# Substitutions in a nanobody directed at an archaeal PepSY domain-containing protein

The starting design is a 123-residue nanobody (VHH) that the modelling cannot place reliably on its target, a PepSY domain-containing protein from Archaea. All structures and binding outcomes described here come from computation, and none has been measured.

Target sequence: MEAEEALDKAIEFLEKRAGYYFHRLESISLKEGVWIIRFDVGIFAKEVVEVRIDDKTGRVIGFGKISRGA

Starting nanobody: QVQLVESGGGLVQAGGSLRLSCAASGRTSNLKAIGWFRQAPGKERESVAAISWSGGSTHYADSVKGRFTISRDNSKNTVYLQMNSLKPEDTAVYYCAASFKSNSYSDRYYVYWGQGTQVTVSS

Here is the predicted structure of the unmutated complex.
């Protein structure tokens, strides 16, 4: 799948499943058949989350917070 | 990764023209859009114009429509902003930025940013 498609699926997941309505794209990469997409979802302080999407199926296969200072 | 370098800024009299350039290098194959943003002292950064990476679609802020033109050189990884009929309120640092989304007008979808180029329009 293309990066734009993976990003759209990650945003849909963030808003509809994880409840993050504020999000700003931090990075997007494809590693070993997995899209790794990170967002800043913090309102007052930076809070980075990561969505992992399978490149073949387009399914979200991972989601979690990334512990980052600042 | 993608690097963006702006050039073409400077001092110009009101009513004058400037042409900004944005040179993109690195892994550009997944880019879908290049946008120009600007930030004046004490103001929030605002979108100015955007163009699809393929060059097919453009978007302009209402404040610059009819005066500014965004374009892409098909033979280069370079996007231009032609700024005509410049006004003092156009004074700002201008940034180019790149996105993985083709219809991205919000800065929240732009991942790569240049360092900025100053445009100053005097009365």
């Amino acid at each position: 799948m293309e990066a734009e498609e993976a990003l759209d699926k990650a945003i849909e997941f963030l808003e509809k499943r994880a409840g993050y309505y504020f999000h700003r794209l931090e990075s997007i990469s494809l590693k070993e058949g997995v899209w790794i997409i990170r967002f800043d979802v913090g309102i007052f302080a930076k809070e980075v989350v990561e969505v992992r999407i399978d490149d073949k199926t387009g399914r979200v296969i991972g989601f979690g917070k990334i512990s980052r200072g600042a | 990764q993608v690097q963006l370098v702006e050039s073409g800024g400077g001092l110009v009299q009101a009513g004058g023209s400037l042409r900004l350039s944005c040179a993109a290098s690195g892994r550009t194959s997944n880019l879908k859009a290049i946008g120009w943003f600007r930030q004046a002292p004490g103001k929030e950064r605002e979108s100015v114009a955007a163009i699809s990476w393929s060059g097919g679609s453009t978007h302009y802020a209402d404040s610059v429509k009819g005066r500014f033109t965004i374009s892409r050189d098909n033979s280069k990884n370079t996007v231009y902003l032609q700024m005509n009929s410049l006004k003092p309120e156009d004074t700002a640092v201008y940034y180019c930025a790149a996105s993985f989304k083709s219809n991205s007008y919000s800065d929240r979808y732009y991942v790569y940013w240049g360092q900025g180029t100053q445009v100053t329009v005097s009365s």

Residues are numbered sequentially along each chain, without an antibody numbering scheme. Each design is made from the current lead, the best design up to that point, and is compared with it.

## 1. K32→R

With K32→R in CDR1, predicted affinity is higher than for the starting design. The nanobody now takes up a defined position, in which R32 forms salt bridges with target E2 and E4 and rests against E4. Lysine is also positive, so the gain probably reflects arginine's longer reach and its broad guanidinium group, which can engage neighbouring carboxylates together. This design becomes the current lead.

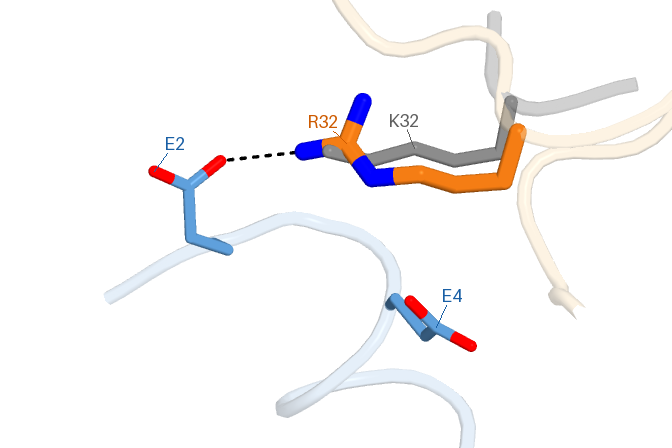
K32→R beside target E2 and E4, with the old side chain in gray, the new one in orange and target residues in blue. Dashes in these pictures mark polar contacts in a single prediction; only those that persist from model to model count as bonds in the text.

## 2. Y109→K

The CDR3 substitution Y109→K ranks far lower than the current lead. Binder Y109 lies against target I11, on a helix, and H23, in a loop, whereas the lysine variant has no dependable placement. A flexible, charged chain is probably a poor replacement for a flat ring on this partly nonpolar surface.

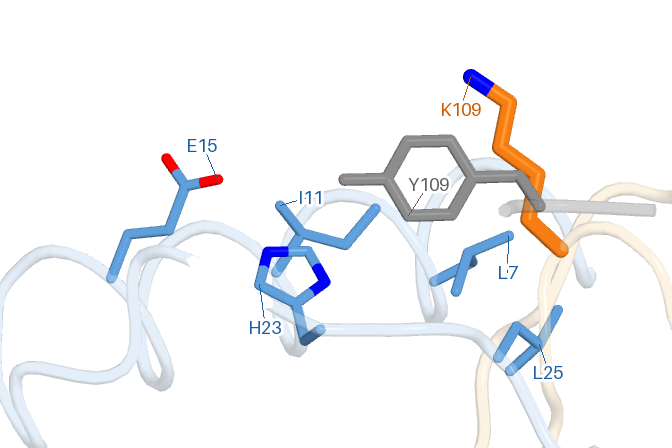
Y109→K laid onto the earlier pose, with target L7, I11, E15, H23 and L25.

## 3. Y109→H

Y109→H gives a much poorer predicted binder. The tyrosine's packing against target I11 and H23 gives way to an uncertain arrangement of the whole complex. Histidine keeps an aromatic ring but is smaller and more polar, which suggests that aromatic character alone is insufficient here. The current lead keeps Y109.

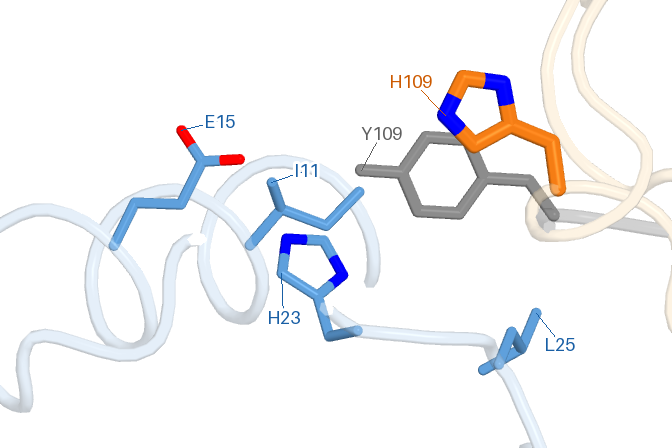
Y109→H overlaid on the earlier pose near target I11, E15, H23 and L25.

## 4. R108→Q

The design carrying R108→Q in CDR3 outperforms the current lead in silico. Binder R108 lies against target R24 and makes a main-chain hydrogen bond with the backbone of target L25. Q108 keeps that bond and exchanges the R24 contact for a hydrogen bond to the backbone of target H23. The benefit may come from this new bond, from removing a positive charge next to another, or from both. Q108 is carried forward.

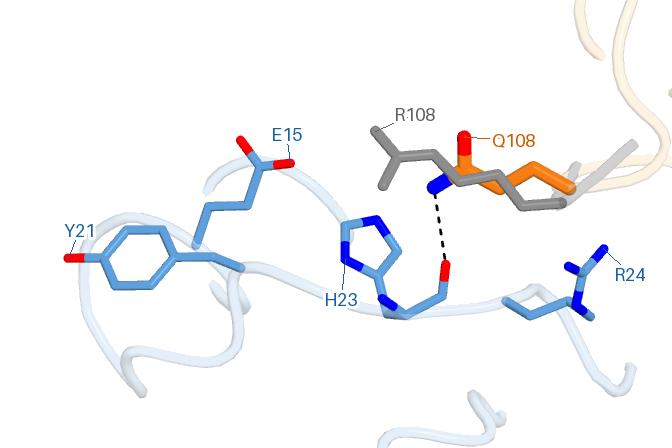
R108→Q with target E15, Y21, H23 and R24.

## 5. F100→K/Q108→N

Combining F100→K/Q108→N in CDR3 makes predicted affinity much lower. In the current lead, F100 covers target A3 and I28, while Q108 bonds to the target backbone at H23 and L25. The variant finds no well-defined position. Lysine brings charge to a nonpolar patch, and asparagine shortens the amide's reach, but their effects cannot be separated.

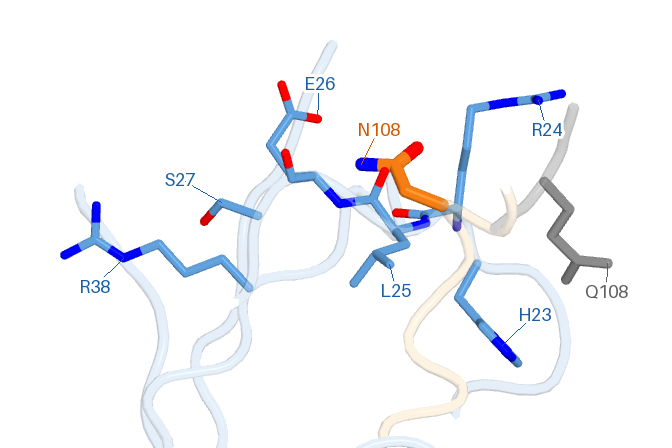
Q108→N laid onto the earlier pose, with target residues including H23, R24 and L25.

## 6. F100→E/Q108→Y

The F100→E/Q108→Y design is expected to be a far weaker binder. No reliable complex emerges to replace the one in which binder F100 meets target A3 and I28 and binder Q108 bonds to target H23 and L25. A carboxylate would be costly to bury on nonpolar side chains, and tyrosine may fit poorly beside the target backbone. Either substitution could be responsible.

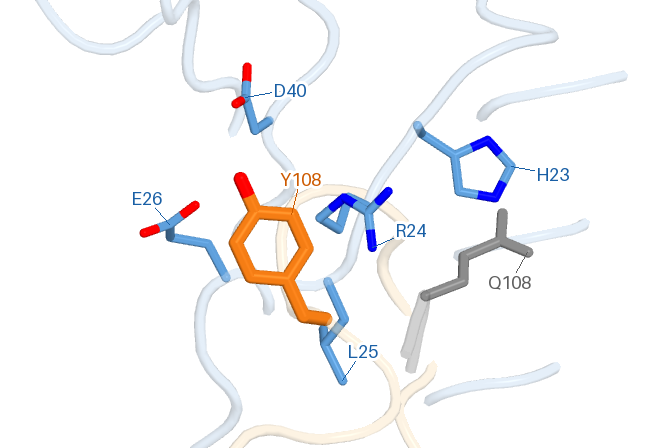
Q108→Y overlaid on the earlier pose beside target H23, R24, L25, E26 and D40.

## 7. F100→G

On its own, F100→G underperforms in silico by a wide margin. Glycine removes the ring that spans target A3 on the helix and I28 on a strand, and the nanobody's placement becomes uncertain. This isolates position 100 as important, probably for its hydrophobic packing, although glycine may also loosen CDR3.

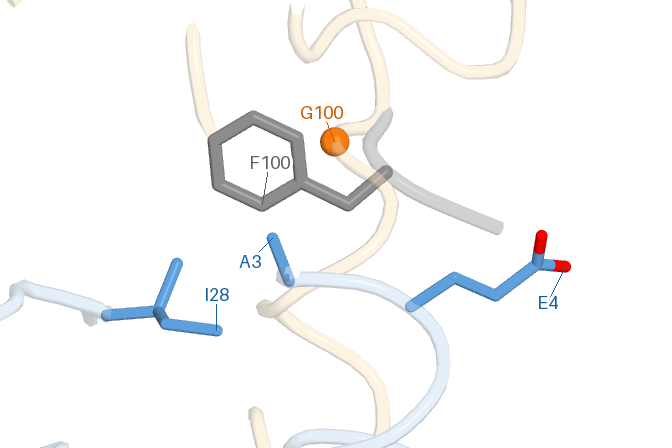
F100→G on the earlier pose, with target A3, E4 and I28.

## 8. Y109→R/Y112→A

The CDR3 pair Y109→R/Y112→A ranks far lower. In the current lead, Y109 sits against target I11 and H23 and also hydrogen-bonds to H23, whereas binder Y112 only grazes target I28. The variant cannot be positioned with confidence. The earlier results at 109 make that substitution the likelier cause, but a contribution from 112 remains possible.

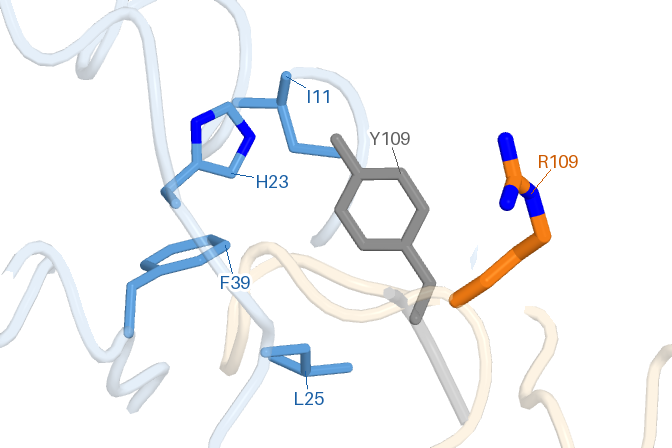
Y109→R laid onto the earlier pose near target I11, H23, L25 and F39.

## 9. Y109→A

Predicted affinity is much lower with Y109→A. A methyl group cannot reproduce the tyrosine's coverage of target I11 and H23 or its hydrogen bond, and no settled binding mode is found. Because alanine adds neither charge nor bulk, the result suggests that losing the tyrosine is damaging in itself.

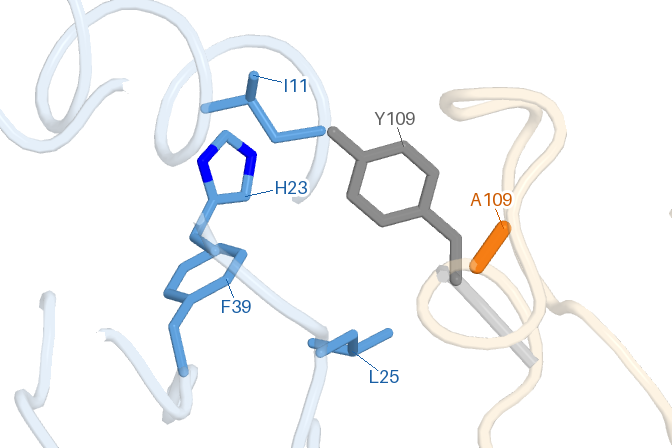
Y109→A on the earlier pose, with target I11, H23, L25 and F39.

## 10. V111→L

V111→L in CDR3 yields a better predicted binder. Valine contacts only target L25, while leucine extends along the same strand to lie against L25, E26 and S27. The extra carbon appears to let the side chain cover more of the strand without giving up the existing contact. L111 joins R32 and Q108 in the current lead.

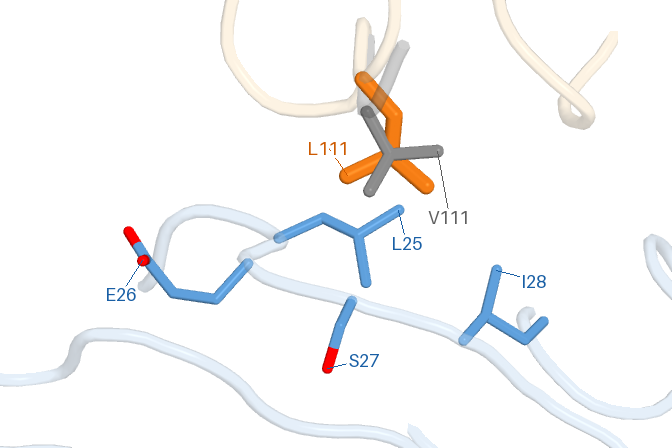
V111→L alongside target L25, E26, S27 and I28.

## 11. R32→A

The CDR1 substitution R32→A ranks far lower than the current lead. Alanine cannot form the arginine's salt bridges with target E2 and E4, and the complex again becomes ill defined. This supports the inference that binder R32 helps to anchor the nanobody at the target's acidic N-terminal end.

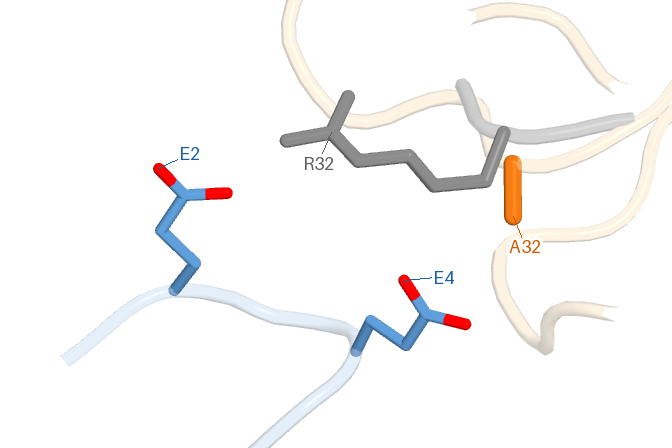
R32→A overlaid on the earlier pose beside target E2 and E4.

## 12. K101→V

With K101→V in CDR3, the nanobody is expected to be a much weaker binder. Its K101 lies along the target helix, touching L7 and I11 and forming a salt bridge with D8. The valine variant lacks a reliable placement. Lysine seems to suit this site because it combines a long hydrocarbon stem with a charged tip, while valine offers neither the reach nor the charge.

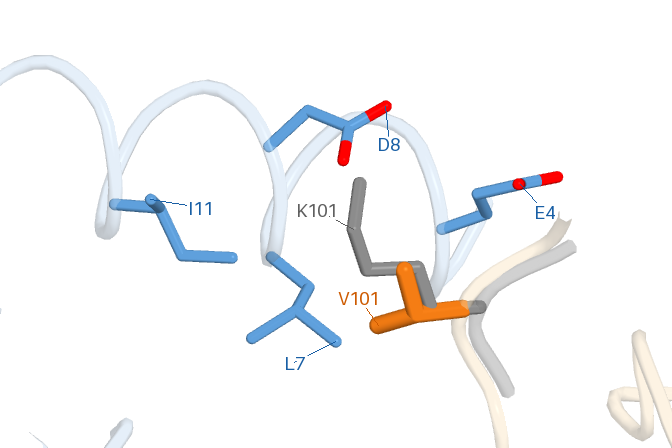
K101→V on the earlier pose, with target E4, L7, D8 and I11.

## 13. F100→I/Y109→L

F100→I/Y109→L underperforms heavily in silico. The current lead sets F100 against target A3 and I28 and Y109 against target I11 and H23, but the variant's orientation is unresolved. Both replacements are hydrophobic, so nonpolar character alone appears insufficient at one or both positions. Ring shape, size or the tyrosine's hydrogen bond may be what is missing.

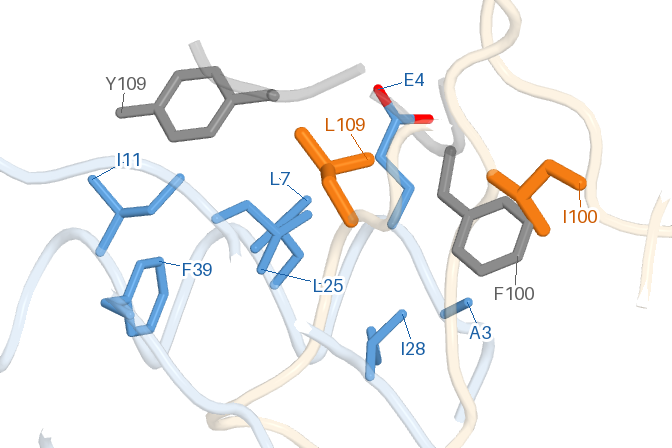
F100→I/Y109→L laid onto the earlier pose, with target residues including A3, L7, I11, L25 and I28.

## 14. R32→Q

R32→Q produces a far poorer predicted binder. The arginine's salt bridges with target E2 and E4 are no longer possible, and the modelling finds no convincing complex. Glutamine is fairly long and can donate hydrogen bonds, but a neutral amide apparently cannot stand in for guanidinium at these carboxylates.

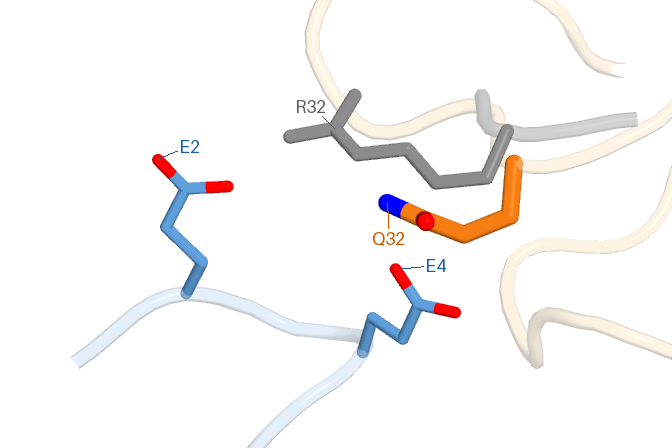
R32→Q on the earlier pose near target E2 and E4.

## 15. R32→P

For R32→P, predicted affinity is lower. Proline still rests against target E4, but the salt bridges with E2 and E4 disappear, as does the contact between binder N30 and target A3. The loss is smaller than with alanine or glutamine, and the nanobody keeps a defined position. The contacts do not readily explain this difference, though proline may help to hold CDR1 in shape. The current lead retains R32.

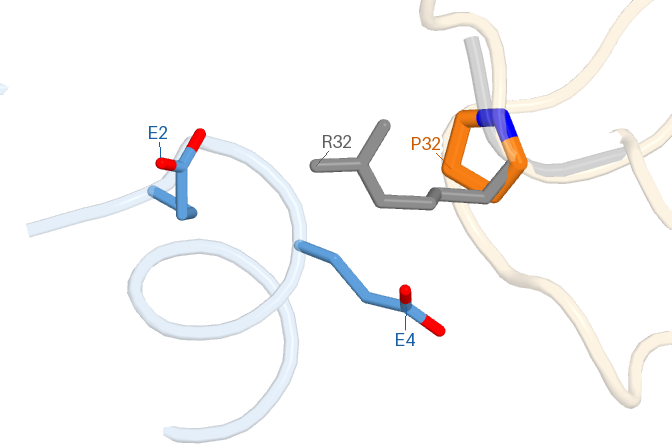
R32→P with target E2 and E4.

## 16. S102→R/Y105→W

The CDR3 combination S102→R/Y105→W ranks higher than the current lead. Binder S102 hydrogen-bonds to target E4 through its backbone and its side chain. R102 keeps the backbone bond, lies against E4 and forms a salt bridge with it. Neither tyrosine nor tryptophan at binder position 105 makes a lasting target contact. The added charge pairing is a plausible explanation, but neither substitution is tested alone, and both are carried forward.

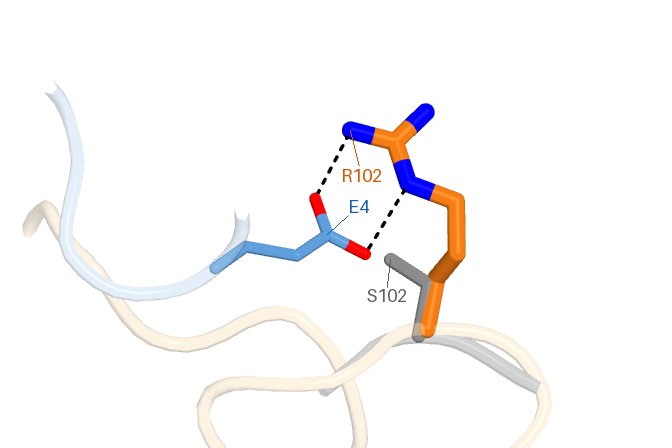
S102→R beside target E4.

## 17. I34→M

I34→M in CDR1 leaves predicted affinity about the same. Neither isoleucine nor methionine touches the target consistently, so this exchange of similarly sized hydrophobic side chains seems to matter little to the interface. The current lead keeps I34.

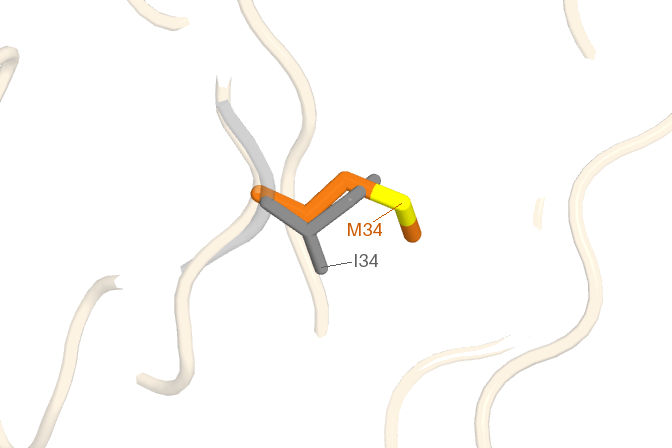
I34→M, with no target residue close enough to be drawn.

## 18. Y109→V

The Y109→V design is expected to be a much weaker binder. Tyrosine's packing against target I11 and H23 and its hydrogen bond to H23 give way to an indeterminate complex. Valine is nonpolar but short and has no hydroxyl. Together with the lysine, histidine and alanine variants, this suggests that the site favors a large ring with a polar tip.

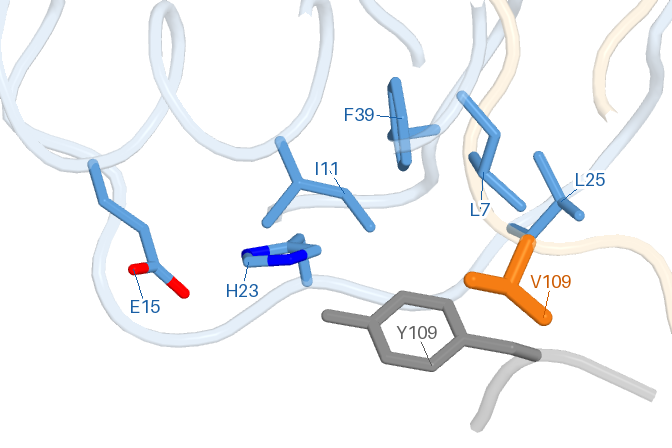
Y109→V laid onto the earlier pose, with target L7, I11, E15, H23, L25 and F39.

## The final design and what the target favors

The best design overall is design 16, which carries K32→R/S102→R/Y105→W/R108→Q/V111→L. It ranks far higher than the starting nanobody, and its interface is predicted with moderate confidence.

Final sequence: QVQLVESGGGLVQAGGSLRLSCAASGRTSNLRAIGWFRQAPGKERESVAAISWSGGSTHYADSVKGRFTISRDNSKNTVYLQMNSLKPEDTAVYYCAASFKRNSWSDQYYLYWGQGTQVTVSS

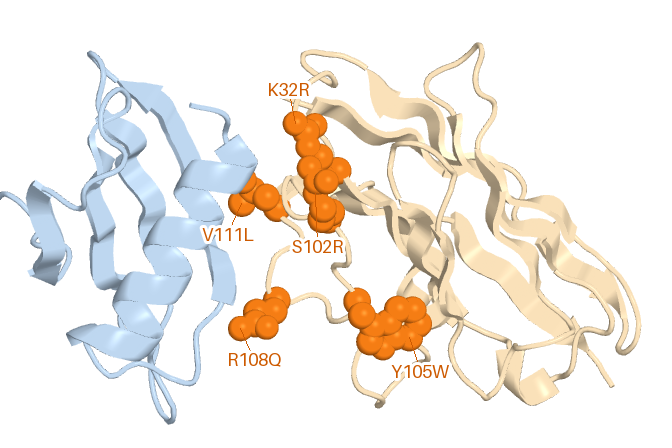
The whole final complex, with the target in pale blue, the binder in pale orange and side chains that differ from the start as orange spheres.

CDR3 carries most of the modelled interface, supported by CDR1. Facing the target's acidic N-terminal end and helix, the predictions favor long, positive binder side chains: R32 at target E2 and E4, K101 at target D8 and, less certainly, R102 at target E4. At position 32, arginine is preferred even to lysine.

Between the target's helix and strand, the predictions favor large aromatic side chains, with binder F100 on target A3 and I28 and binder Y109 on target I11 and H23. Along the strand, leucine is preferred to valine at binder position 111, where it covers target L25 to S27.

Near target R24, the charge preference changes. Binder D107 forms a salt bridge with it, and neutral Q108, which bonds to the target backbone, is favored over arginine. Binder framework residue R45 remains close to target R24, a possible source of repulsion that is untested.

The predictions argue against shortening or neutralizing binder R32 and K101, against replacing F100 or Y109 with small or charged residues, and against a positive side chain at position 108.